Predicted effects of antibody edits at a helical site on an ANTAR domain-containing protein

The target is an ANTAR domain-containing protein from the bacterium Mycolicibacter kumamotonensis, and the sequence used here may be one domain of a longer protein. ANTAR domains are best known as RNA-binding modules in bacterial gene regulation.

Target sequence: MKTTHTRTREQHMADVAAATLHRLDILVEELEALHFQLMMLGDFTHDTDTDLAHALMNAAFAAQVIGSEQVNELVERVAATLPVRPAEGWSAA

The site lies mostly on helices, with a short loop at R85 to W90. It is rich in acidic residues: D25, E29, E32, D43, E69, E76 and E88. Between them lie apolar and aromatic surfaces, notably V28, A33, F36, M39, M57 and F61, along with the histidines H35, H46 and H54. A binder here therefore meets negative charge and greasy patches side by side.

The binder is an antibody variable fragment with a heavy and a light chain, each numbered sequentially from its first residue rather than by an antibody scheme.

Starting binder sequence: VH: EVKLVESGGGLVKLGGSLKLSCAASGFIFRYRIMSWVRQTPEKRLELVAAIYGRSKRTYYPDTVKGLFTISRDNAKNTLYLQMSRLKSEDTALYYCTRIKIPPPYQIVLDYWGQGTSVTVSS VL: DIVLTQSTSSLSASLGDRVTITCRASQDYSNSLSWYQQRPDGTVKLLIYYASNLVSGVPSRFSGSGSGTDYSLTITNLEQEDIATYFCQQYGGSFRITFGGGTKLEIK

Backbone model:
């Protein structure tokens, strides 16, 4: 990483984008854990309380849509639009 | 231009082991749930494993639990299926697939590779 | 577990025809049924999800209908490229999905 005493607009935007992508990556992992737990509860209750099971599965799918669909699209758009350098060890599609 | 390319299939003896690979491109691999689906000679389709992108939690149906292991290397955009103690009923065309979750409750497989053939011989 | 039955395993039709392929589920799961096309070369594509939603890029001559336990895929103005085997798939909770046995479509 280049350190300078002056920042360009591009350097500032790259720093913000990298920090944002890092936080989104953490959020995805948490939403995956939530999806797993809600699907387990829905599966467990399906035969005894079908209405509750469907509500739990709806919540699980909402969590996964955010984590794997919406965040994925946002990350792709950020990478395509902004000058972003991913953290070491990350890979872009 | 999502692409999934499987490799590693072939002829294997009863009781043997085989590891399949799938190279992925055109999407952020580490955020997607990935899976393997097999098609038997009778043309029946079956999901045999799934794995989360970040947490890497896994799912297996009872037919292969304890025998197959799905894994991924997010740095290499590669999905794997390790198969052990292979039986004749494991003979199939194995597809790498990407899971999509359309609201409200559905799981679908929105992209499929071309498949890699596994034949278990006695 | 949900069992899917495609009662017709093979179907012959002429170019330009309308064909309907059926799929019956052993139980209702909120229209969580999808349709896939497997071409003779083994290429598989998702056509329809949630019973009637057409995937972007799939020709509009494909449509899905049905609810509860009875579903169908309709292809109008049949073309040569539509030669394929068609599979329905039902979601049954967690990662449990089941596929129908397939309907092979051939052109006379």
């Amino acid at each position: 990483m280049k350190t300078t005493h002056t920042r360009t607009r591009e350097q500032h935007m790259a720093d913000v984008a990298a920090a944002t992508l890092h936080r989104l990556d953490i959020l995805v992992e948490e939403l995956e854990a939530l999806h797993f737990q809600l699907m387990m509860l829905g599966d467990f209750t399906h035969d005894t309380d079908t209405d509750l099971a469907h509500a739990l599965m709806n919540a699980a799918f909402a969590a996964q849509v955010i984590g794997s669909e919406q965040v994925n699209e946002l990350v792709e758009r950020v990478a395509a639009t902004l000058p972003v350098r991913p953290a070491e060890g990350w890979s872009a599609a | 231009e999502v692409k999934l390319v499987e490799s590693g299939g072939g002829l294997v003896k009863l009781g043997g082991s085989l590891k399949l690979s799938c190279a992925a491109s055109g999407f952020i691999f580490r955020y997607r749930i990935m899976s393997w689906v097999r098609q038997t000679p009778e043309k029946r389709l079956e999901l045999v494993a799934a794995i989360y992108g970040r947490s890497k939690r896994t799912y297996y149906p009872d037919t292969v639990k304890g025998l197959f292991t799905i894994s991924r290397d997010n740095a290499k955009n590669t999905l794997y299926l390790q198969m052990s103690r292979l039986k004749s009923e494991d003979t199939a065309l194995y597809y790498c697939t990407r899971i999509k979750i359309p609201p409200p409750y559905q799981i679908v497989l929105d992209y499929w590779g071309q498949g890699t053939s596994v034949t278990v011989s006695s | 577990d949900i069992v899917l039955t495609q009662s017709t395993s093979s179907l012959s039709a002429s170019l330009g025809d309308r064909v309907t392929i059926t799929c019956r589920a052993s139980q209702d799961y909120s229209n969580s049924l999808s349709w896939y096309q497997q071409r003779p070369d083994g290429t598989v594509k998702l056509l329809i999800y949630y019973a009637s939603n057409l995937v972007s890029g799939v020709p509009s001559r494909f449509s899905g209908s049905g609810s509860g336990t009875d579903y169908s895929l309709t292809i109008t103005n049949l073309e040569q490229e539509d030669i394929a085997t068609y599979f329905c798939q039902q979601y049954g909770g967690s990662f449990r999905i089941t596929f129908g046995g397939g309907t092979k479509l051939e052109i006379k």

All structures and all changes in binding described here are computed by a structure prediction model, and none has been measured in a laboratory. In the starting model, the second heavy-chain loop lies along E32, H35 and F36, the first reaches D25, V28 and E76, and the third covers F61 and its neighbors. The light chain adds a salt bridge from R96 to D43. Each round below is compared with the running best, which at first is the starting binder.

The first round makes the edit heavy-chain Y105→G. In the third heavy-chain loop, Y105 packs against target residues H54, M57, N58 and F61. By the model, the edited antibody is about as likely to bind as before, and the running best stays as it was. The glycine keeps only a slight contact with F61, and heavy-chain R54 loses its salt bridge to D25. These losses alone would suggest a penalty, so the contacts do not explain the unchanged prediction.

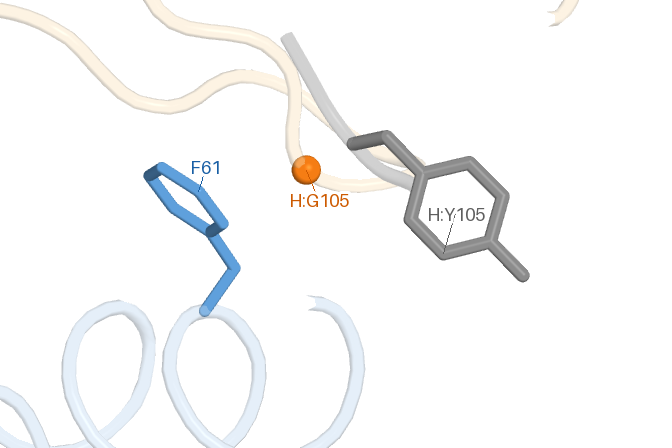
Heavy-chain Y105→G near target residue F61, with the old binder laid onto the new pose; the old side chain is gray, the new one orange and the target blue. These views use one predicted model apiece and draw its polar contacts as dashes; the text follows the consensus of the predictions, so the two can differ.

The next round combines heavy-chain Y31→F + R54→K. Y31, in the first loop, hydrogen-bonds to D25 and packs against V28, N72 and V75. R54, in the second, forms a salt bridge with D25, lies against D25, V28 and E32, and hydrogen-bonds to E32 through its backbone. The predicted binding is essentially unchanged, and neither edit is kept. F31 holds the same packing and adds D25 to it, without the hydrogen bond. K54 keeps both the salt bridge and the backbone bond. Probably the swaps are tolerated because one preserves an aromatic ring and the other a positive charge.

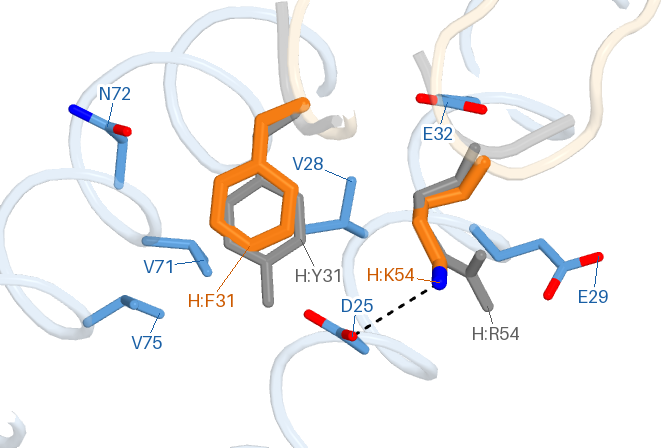
Heavy-chain Y31→F + R54→K, with target residues D25, V28, E29, E32, V71, N72 and V75.

The edits heavy-chain G53→I + R57→K follow, both in the second loop. G53 has no side chain and offers a backbone hydrogen bond to E32, while R57 rests on F36. This pair is predicted to bind worse, so the running best is retained. The model does not place either new residue reliably, which leaves no new contacts to interpret. Added bulk at G53 is a possible cause, but the two edits cannot be separated.

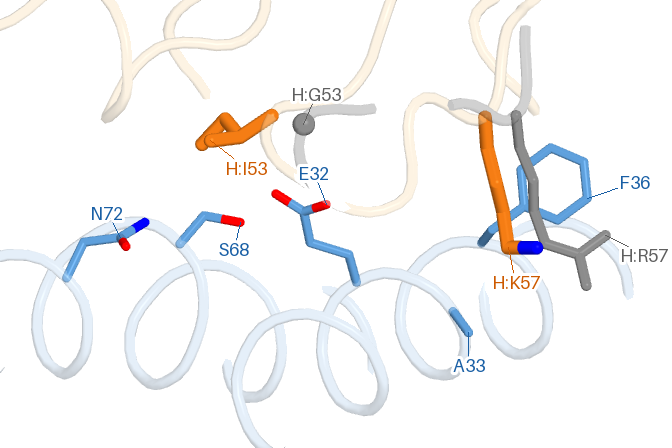
Heavy-chain G53→I + R57→K, with target residues E32, A33, F36, S68 and N72.

Heavy-chain I33→R is a single edit in the first loop, where the isoleucine packs against Q64. The result is a predicted loss, and I33 remains. R33 has no dependable position in the model. A likely reason is that a longer, charged side chain is poorly suited to a spot filled by a compact apolar one.

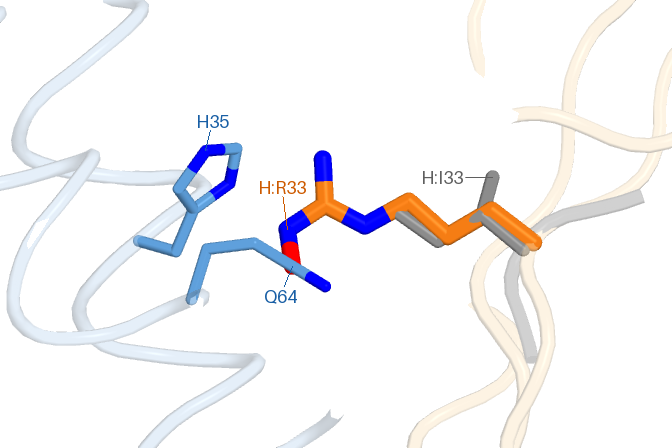
Heavy-chain I33→R, with target residues H35 and Q64.

Another round pairs heavy-chain K100→P with light-chain G93→S. K100 forms a salt bridge with E69, and G93 makes only slight contact with M57. The modelled interaction is neither stronger nor weaker, and the running best does not change. P100 has little contact beyond a touch of Q64, whereas S93 hydrogen-bonds to D43 and packs against it. The whole pose also shifts: heavy-chain I101 moves from F61 and Q64 to S68 and E69, and Y31 leaves V28. The new polar contact may offset the lost salt bridge, though the shift makes this uncertain.

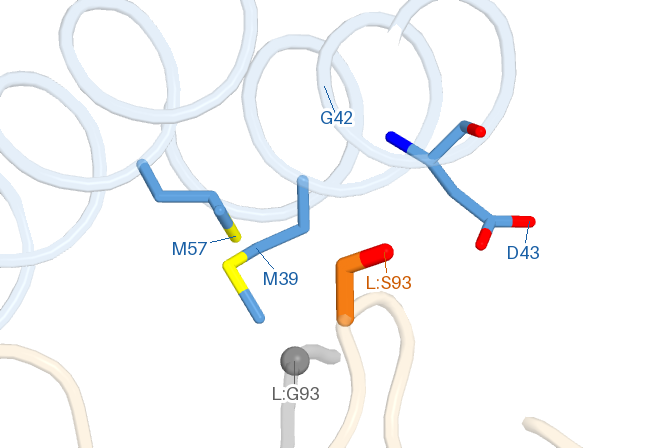
Light-chain G93→S, with target residues M39, G42, D43 and M57.

Three heavy-chain edits come together next: I28→N + R57→I + I101→Q. I28 packs against E76, R57 against F36, and I101 against F61 and Q64. The combination is more likely to bind, by the model, and it becomes the running best. N28 hydrogen-bonds to E76, I57 lies on both A33 and F36, and Q101 hydrogen-bonds to S68. The pose shifts as well, giving heavy-chain K56 a salt bridge with E88 but bringing R30 close to the like-charged R85. Better matching of polar with polar and apolar with apolar is a reasonable inference, but this round cannot assign the gain to any one edit.

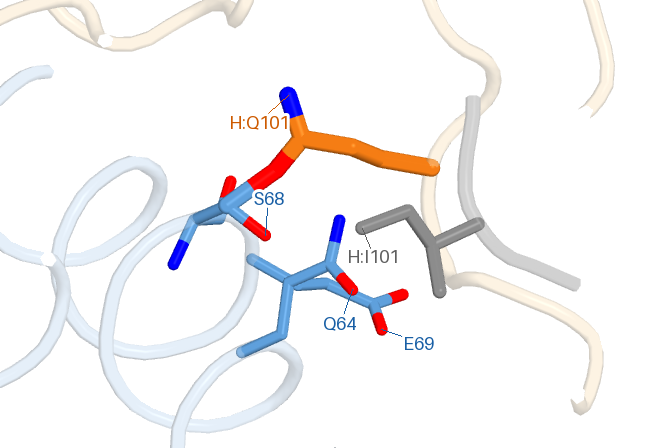
Heavy-chain I101→Q, with target residues Q64, S68 and E69 and the old binder laid onto the new pose.

On this new background, heavy-chain I57→R returns position 57 to arginine. The isoleucine it replaces packs against A33 and F36. The edit is predicted to bind worse, and I57 stays. R57 still reaches both A33 and F36, but the salt bridge between heavy-chain K56 and E88 disappears. That lost charge pairing may account for the drop. With the other edits held fixed, isoleucine is the preferred residue here.

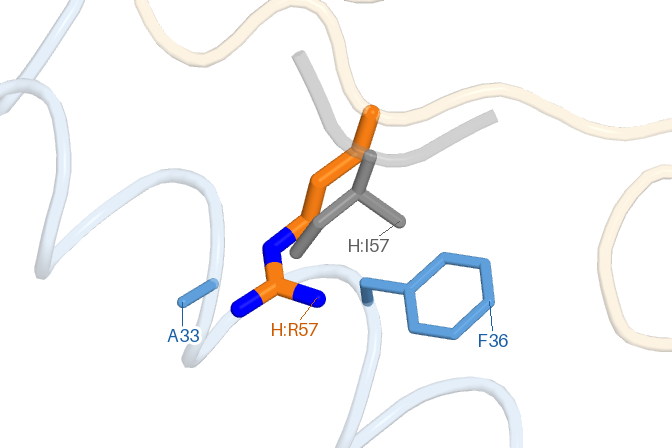
Heavy-chain I57→R, with target residues A33 and F36.

The edits heavy-chain R54→P + S55→V alter neighbors in the second loop. In the shifted pose, R54 packs against V28 and E29, forms a salt bridge with E88, and hydrogen-bonds to that residue's backbone; its own backbone bonds to E32. S55 hydrogen-bonds to E32 through both backbone and side chain. A large predicted loss follows, and both original residues are kept. Neither replacement has a reliable modelled position. The likely trouble is that neither new side chain can form a hydrogen bond or carry a charge, though the share of each edit is unknown.

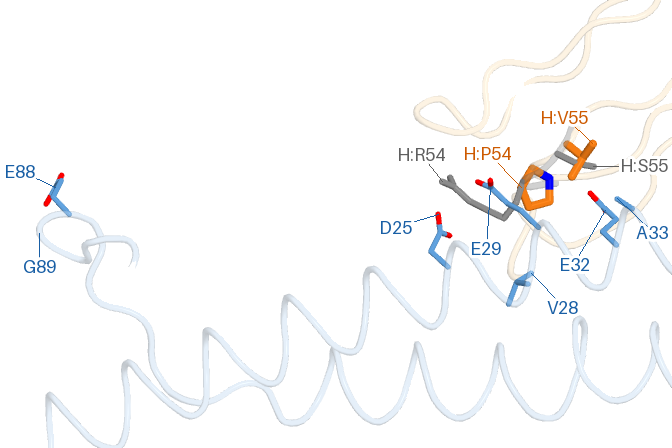
Heavy-chain R54→P + S55→V, with target residues D25, V28, E29, E32, A33, E88 and G89.

Heavy-chain G53→F tests the glycine position by itself. G53 still contributes its backbone hydrogen bond to E32. With phenylalanine, the antibody is far less likely to bind, by the model, and the glycine remains. The new side chain cannot be placed with any certainty. A large ring probably does not fit where the glycine backbone sits close to E32, a reading that also suits the earlier loss with isoleucine.

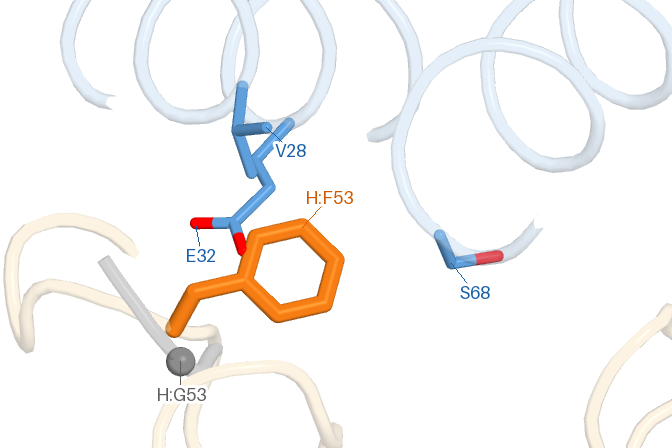
Heavy-chain G53→F, laid onto the earlier design's pose, with target residues V28, E32 and S68.

Position 54 changes again in heavy-chain R54→L + Y105→E. R54 has the E88 salt bridge and the contacts with V28, E29 and E32 described above, while Y105 now packs against M57 alone. Predicted binding holds level, and the running best is unchanged. L54 packs against D25, V28 and E29 and retains the backbone bond to E32, and E105 hydrogen-bonds to N58. Elsewhere, heavy-chain Y31 gains packing on V71, and R30 moves away from R85. The packing kept by leucine may compensate for the missing charge.

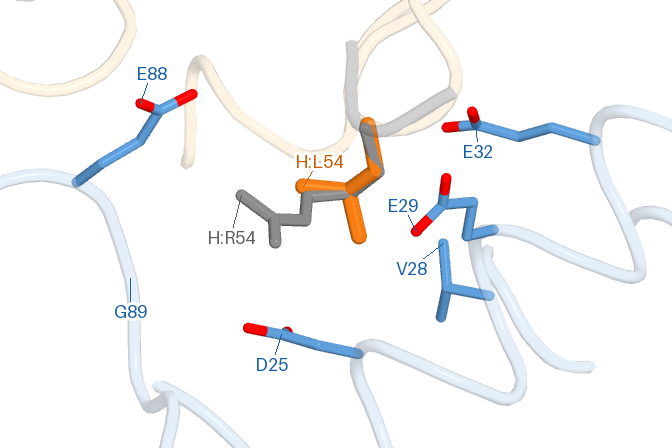
Heavy-chain R54→L, with target residues D25, V28, E29, E32, E88 and G89.

A further round joins heavy-chain R54→D to light-chain F95→Y. R54 makes the same contacts as before, including its salt bridge to E88, and F95 packs against F36. The modelled interaction becomes much weaker, so neither edit is carried forward. No trustworthy contacts are available for D54 or Y95. Aspartate would put negative charge among E29, E32 and E88, and repulsion is a plausible cause, but a contribution from Y95 cannot be excluded.

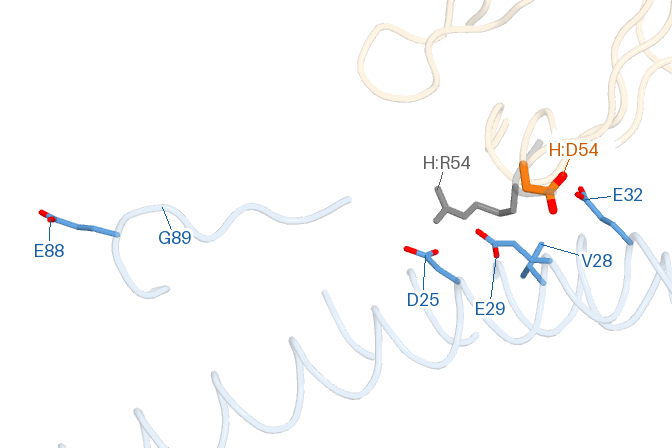
Heavy-chain R54→D, with target residues D25, V28, E29, E32, E88 and G89.

Heavy-chain I57→P replaces the isoleucine that lies on A33 and F36. The model predicts a loss, and I57 is retained. P57 touches the same two target residues, so direct packing does not separate the variants. What goes missing is nearby: the backbone hydrogen bond from R54 to E32, and both bonds from S55 to E32. Proline's rigid backbone may disturb this part of the loop.

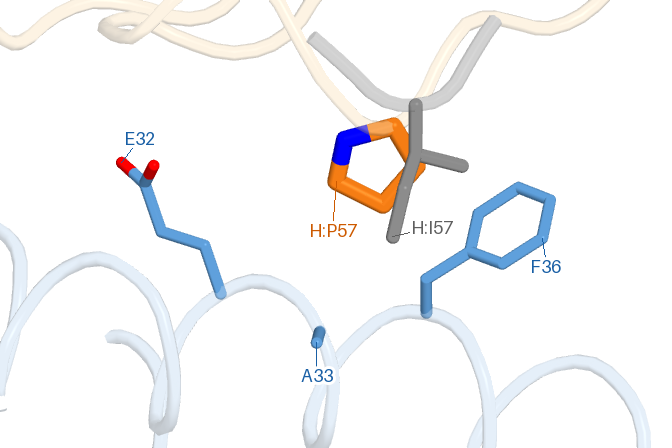
Heavy-chain I57→P, with target residues E32, A33 and F36.

The round heavy-chain R30→K + Y52→F touches two loops. R30 sits close to the like-charged R85, while Y52 packs against E32, H35 and F36 and hydrogen-bonds to H35. Together the edits bring a large drop in predicted binding, and neither is adopted. The model settles on no clear position for K30 or F52. Phenylalanine keeps the ring but lacks the hydroxyl, so losing the bond to H35 may matter; the lysine edit leaves that inference open.

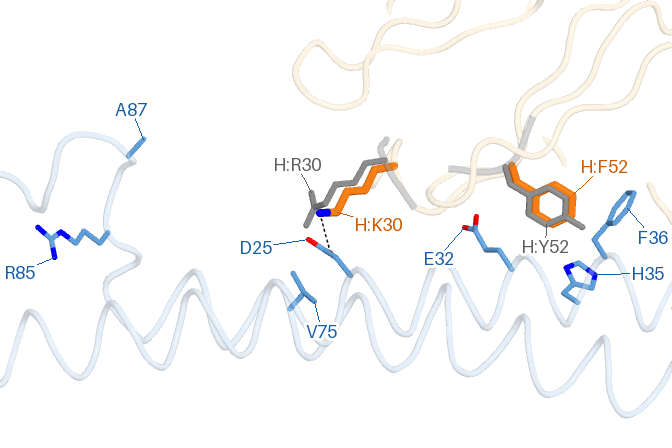
Heavy-chain Y52→F + R30→K, with target residues D25, E32, H35, F36, V75, R85 and A87.

Heavy-chain P103→G falls in the third loop, where the proline has only light contact with F61 and Q64. This single edit is much more likely to bind, by the model, and becomes the running best. G103 itself barely meets F61. The larger changes are elsewhere: Q101 exchanges its hydrogen bond and packing at S68 for a hydrogen bond to H35 and packing on F61, and heavy-chain A75 now packs against A87. Glycine is more flexible than proline, which may let the loop settle differently.

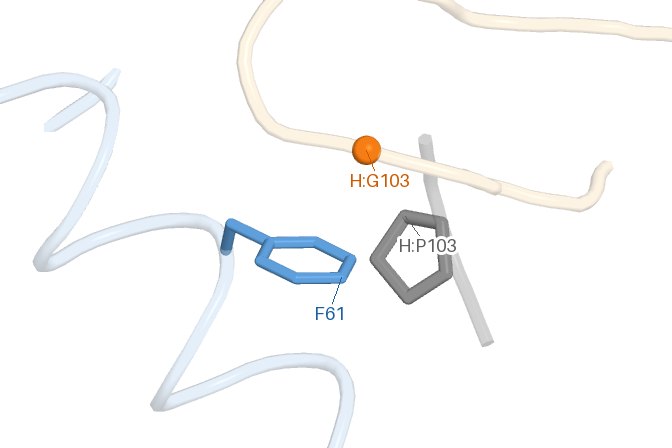
Heavy-chain P103→G near target residue F61, with the old binder laid onto the new pose.

The same loop is edited in heavy-chain P102→T + Q106→D. P102 has slight contact with F61, and Q106 has no steady contact with the target. There is a predicted gain, and both edits join the running best. T102 and D106 meet the target no more than their predecessors did. However, heavy-chain R54 now has a salt bridge with E29, and light-chain S94 hydrogen-bonds to D43. The benefit may be indirect; the contacts do not show how either edit produces it.

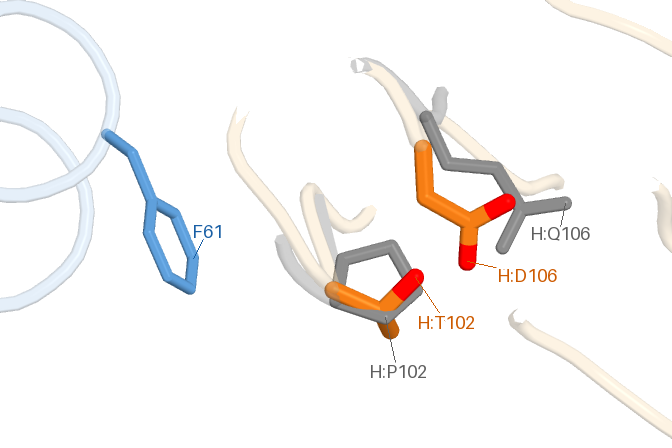
Heavy-chain P102→T + Q106→D, with target residue F61.

Heavy-chain Y31→F returns, now with light-chain G93→A. Y31 hydrogen-bonds to D25 and packs against D25, V28, N72 and V75, while G93 lies lightly against D43. By the model, the likelihood of binding is about the same, and the running best stands. F31 keeps all four packing contacts, and A93 packs against D43. Heavy-chain R30 gains packing on D25 and light-chain F95 on M40, but light-chain Y91 leaves M57 and R96 loses its salt bridge to D43. The retained aromatic ring probably explains why position 31 tolerates the change, as it did earlier.

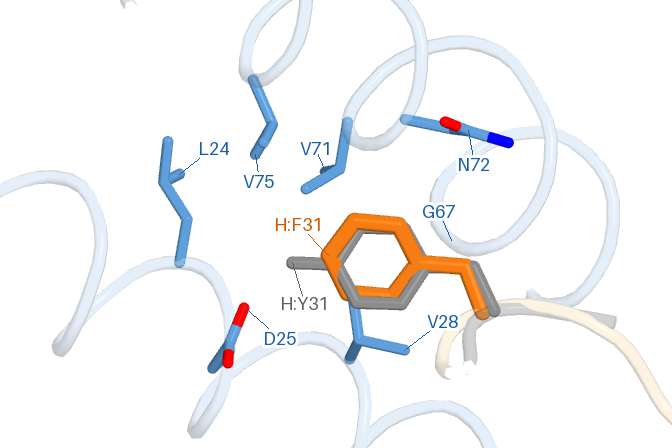
Heavy-chain Y31→F, with target residues L24, D25, V28, G67, V71, N72 and V75.

The round heavy-chain Y52→D + light-chain Y91→F changes a tyrosine on each chain. Y52 packs against E32, H35 and F36 and hydrogen-bonds to H35; Y91 packs against M39 and M57. The pair is predicted to bind far worse, and the running best is kept. Neither new residue is positioned reliably. Aspartate removes an aromatic ring and adds negative charge beside E32, a likely problem, although the light-chain edit was made at the same time.

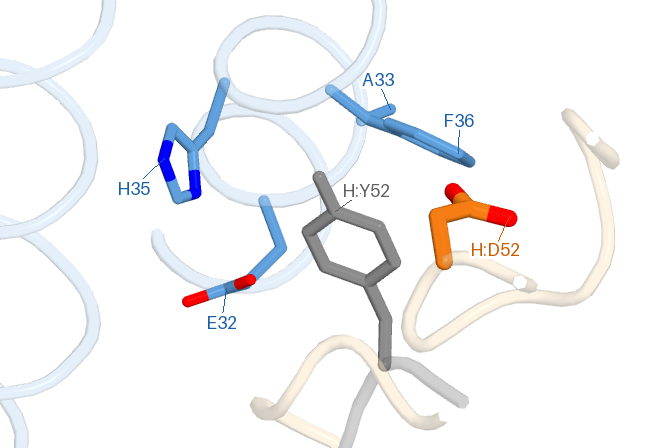
Heavy-chain Y52→D, with target residues E32, A33, H35 and F36.

The overall best is therefore the antibody with heavy-chain I28→N + R57→I + I101→Q + P102→T + P103→G + Q106→D and an unchanged light chain. It is predicted to bind far better than the starting binder.

Final binder sequence: VH: EVKLVESGGGLVKLGGSLKLSCAASGFNFRYRIMSWVRQTPEKRLELVAAIYGRSKITYYPDTVKGLFTISRDNAKNTLYLQMSRLKSEDTALYYCTRIKQTGPYDIVLDYWGQGTSVTVSS VL: DIVLTQSTSSLSASLGDRVTITCRASQDYSNSLSWYQQRPDGTVKLLIYYASNLVSGVPSRFSGSGSGTDYSLTITNLEQEDIATYFCQQYGGSFRITFGGGTKLEIK

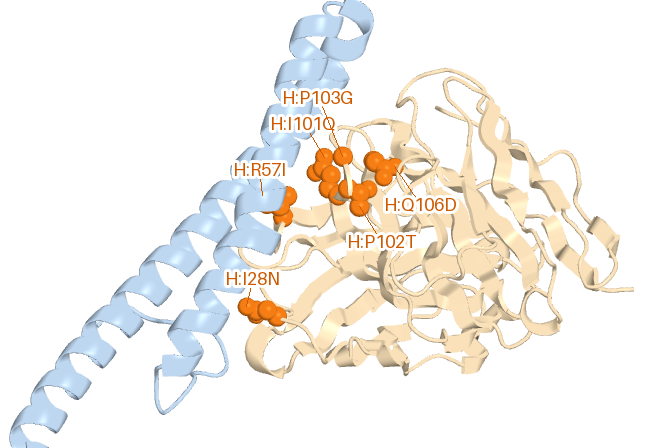
The whole final complex, with the target pale blue, the binder pale orange and the side chains that differ from the start shown as orange spheres.

The predictions favor a binder whose second heavy-chain loop fits closely along E32, H35 and F36. Position 53 wants glycine: phenylalanine alone is strongly disfavored, and isoleucine fares worse in a pair. Position 57 favors isoleucine over A33 and F36, since arginine and proline each lose ground when tested alone. Tyrosine is the safest choice at 52, where it combines an aromatic surface with a hydrogen bond to H35, although both replacements were tested alongside other edits. S55, with its two bonds to E32, is best left alone, but it too was changed only in a pair.

Position 54 is more forgiving. Arginine, lysine and leucine all appear workable, so a long side chain with the backbone bond to E32 seems to matter more than charge alone. Aspartate and proline are best avoided there, with the caution that each came with a second edit. In the first loop, position 31 accepts tyrosine or phenylalanine, which suggests that the ring counts for more than the hydrogen bond to D25. Position 33 favors isoleucine over arginine.

In the third loop, glycine at 103 has the clearest support, despite its slight contact with the target. Threonine at 102 and aspartate at 106 are favored only as a pair, and asparagine at 28 and glutamine at 101 only as part of a group. Position 105 tolerates losing its tyrosine, so its many contacts are a poor guide to its importance. On the light chain, R96 pairs sensibly with D43, yet losing that salt bridge in one round brought no predicted penalty. More broadly, the model disfavors bulk where the loop runs close to E32, and probably also negative charge beside the acidic helices.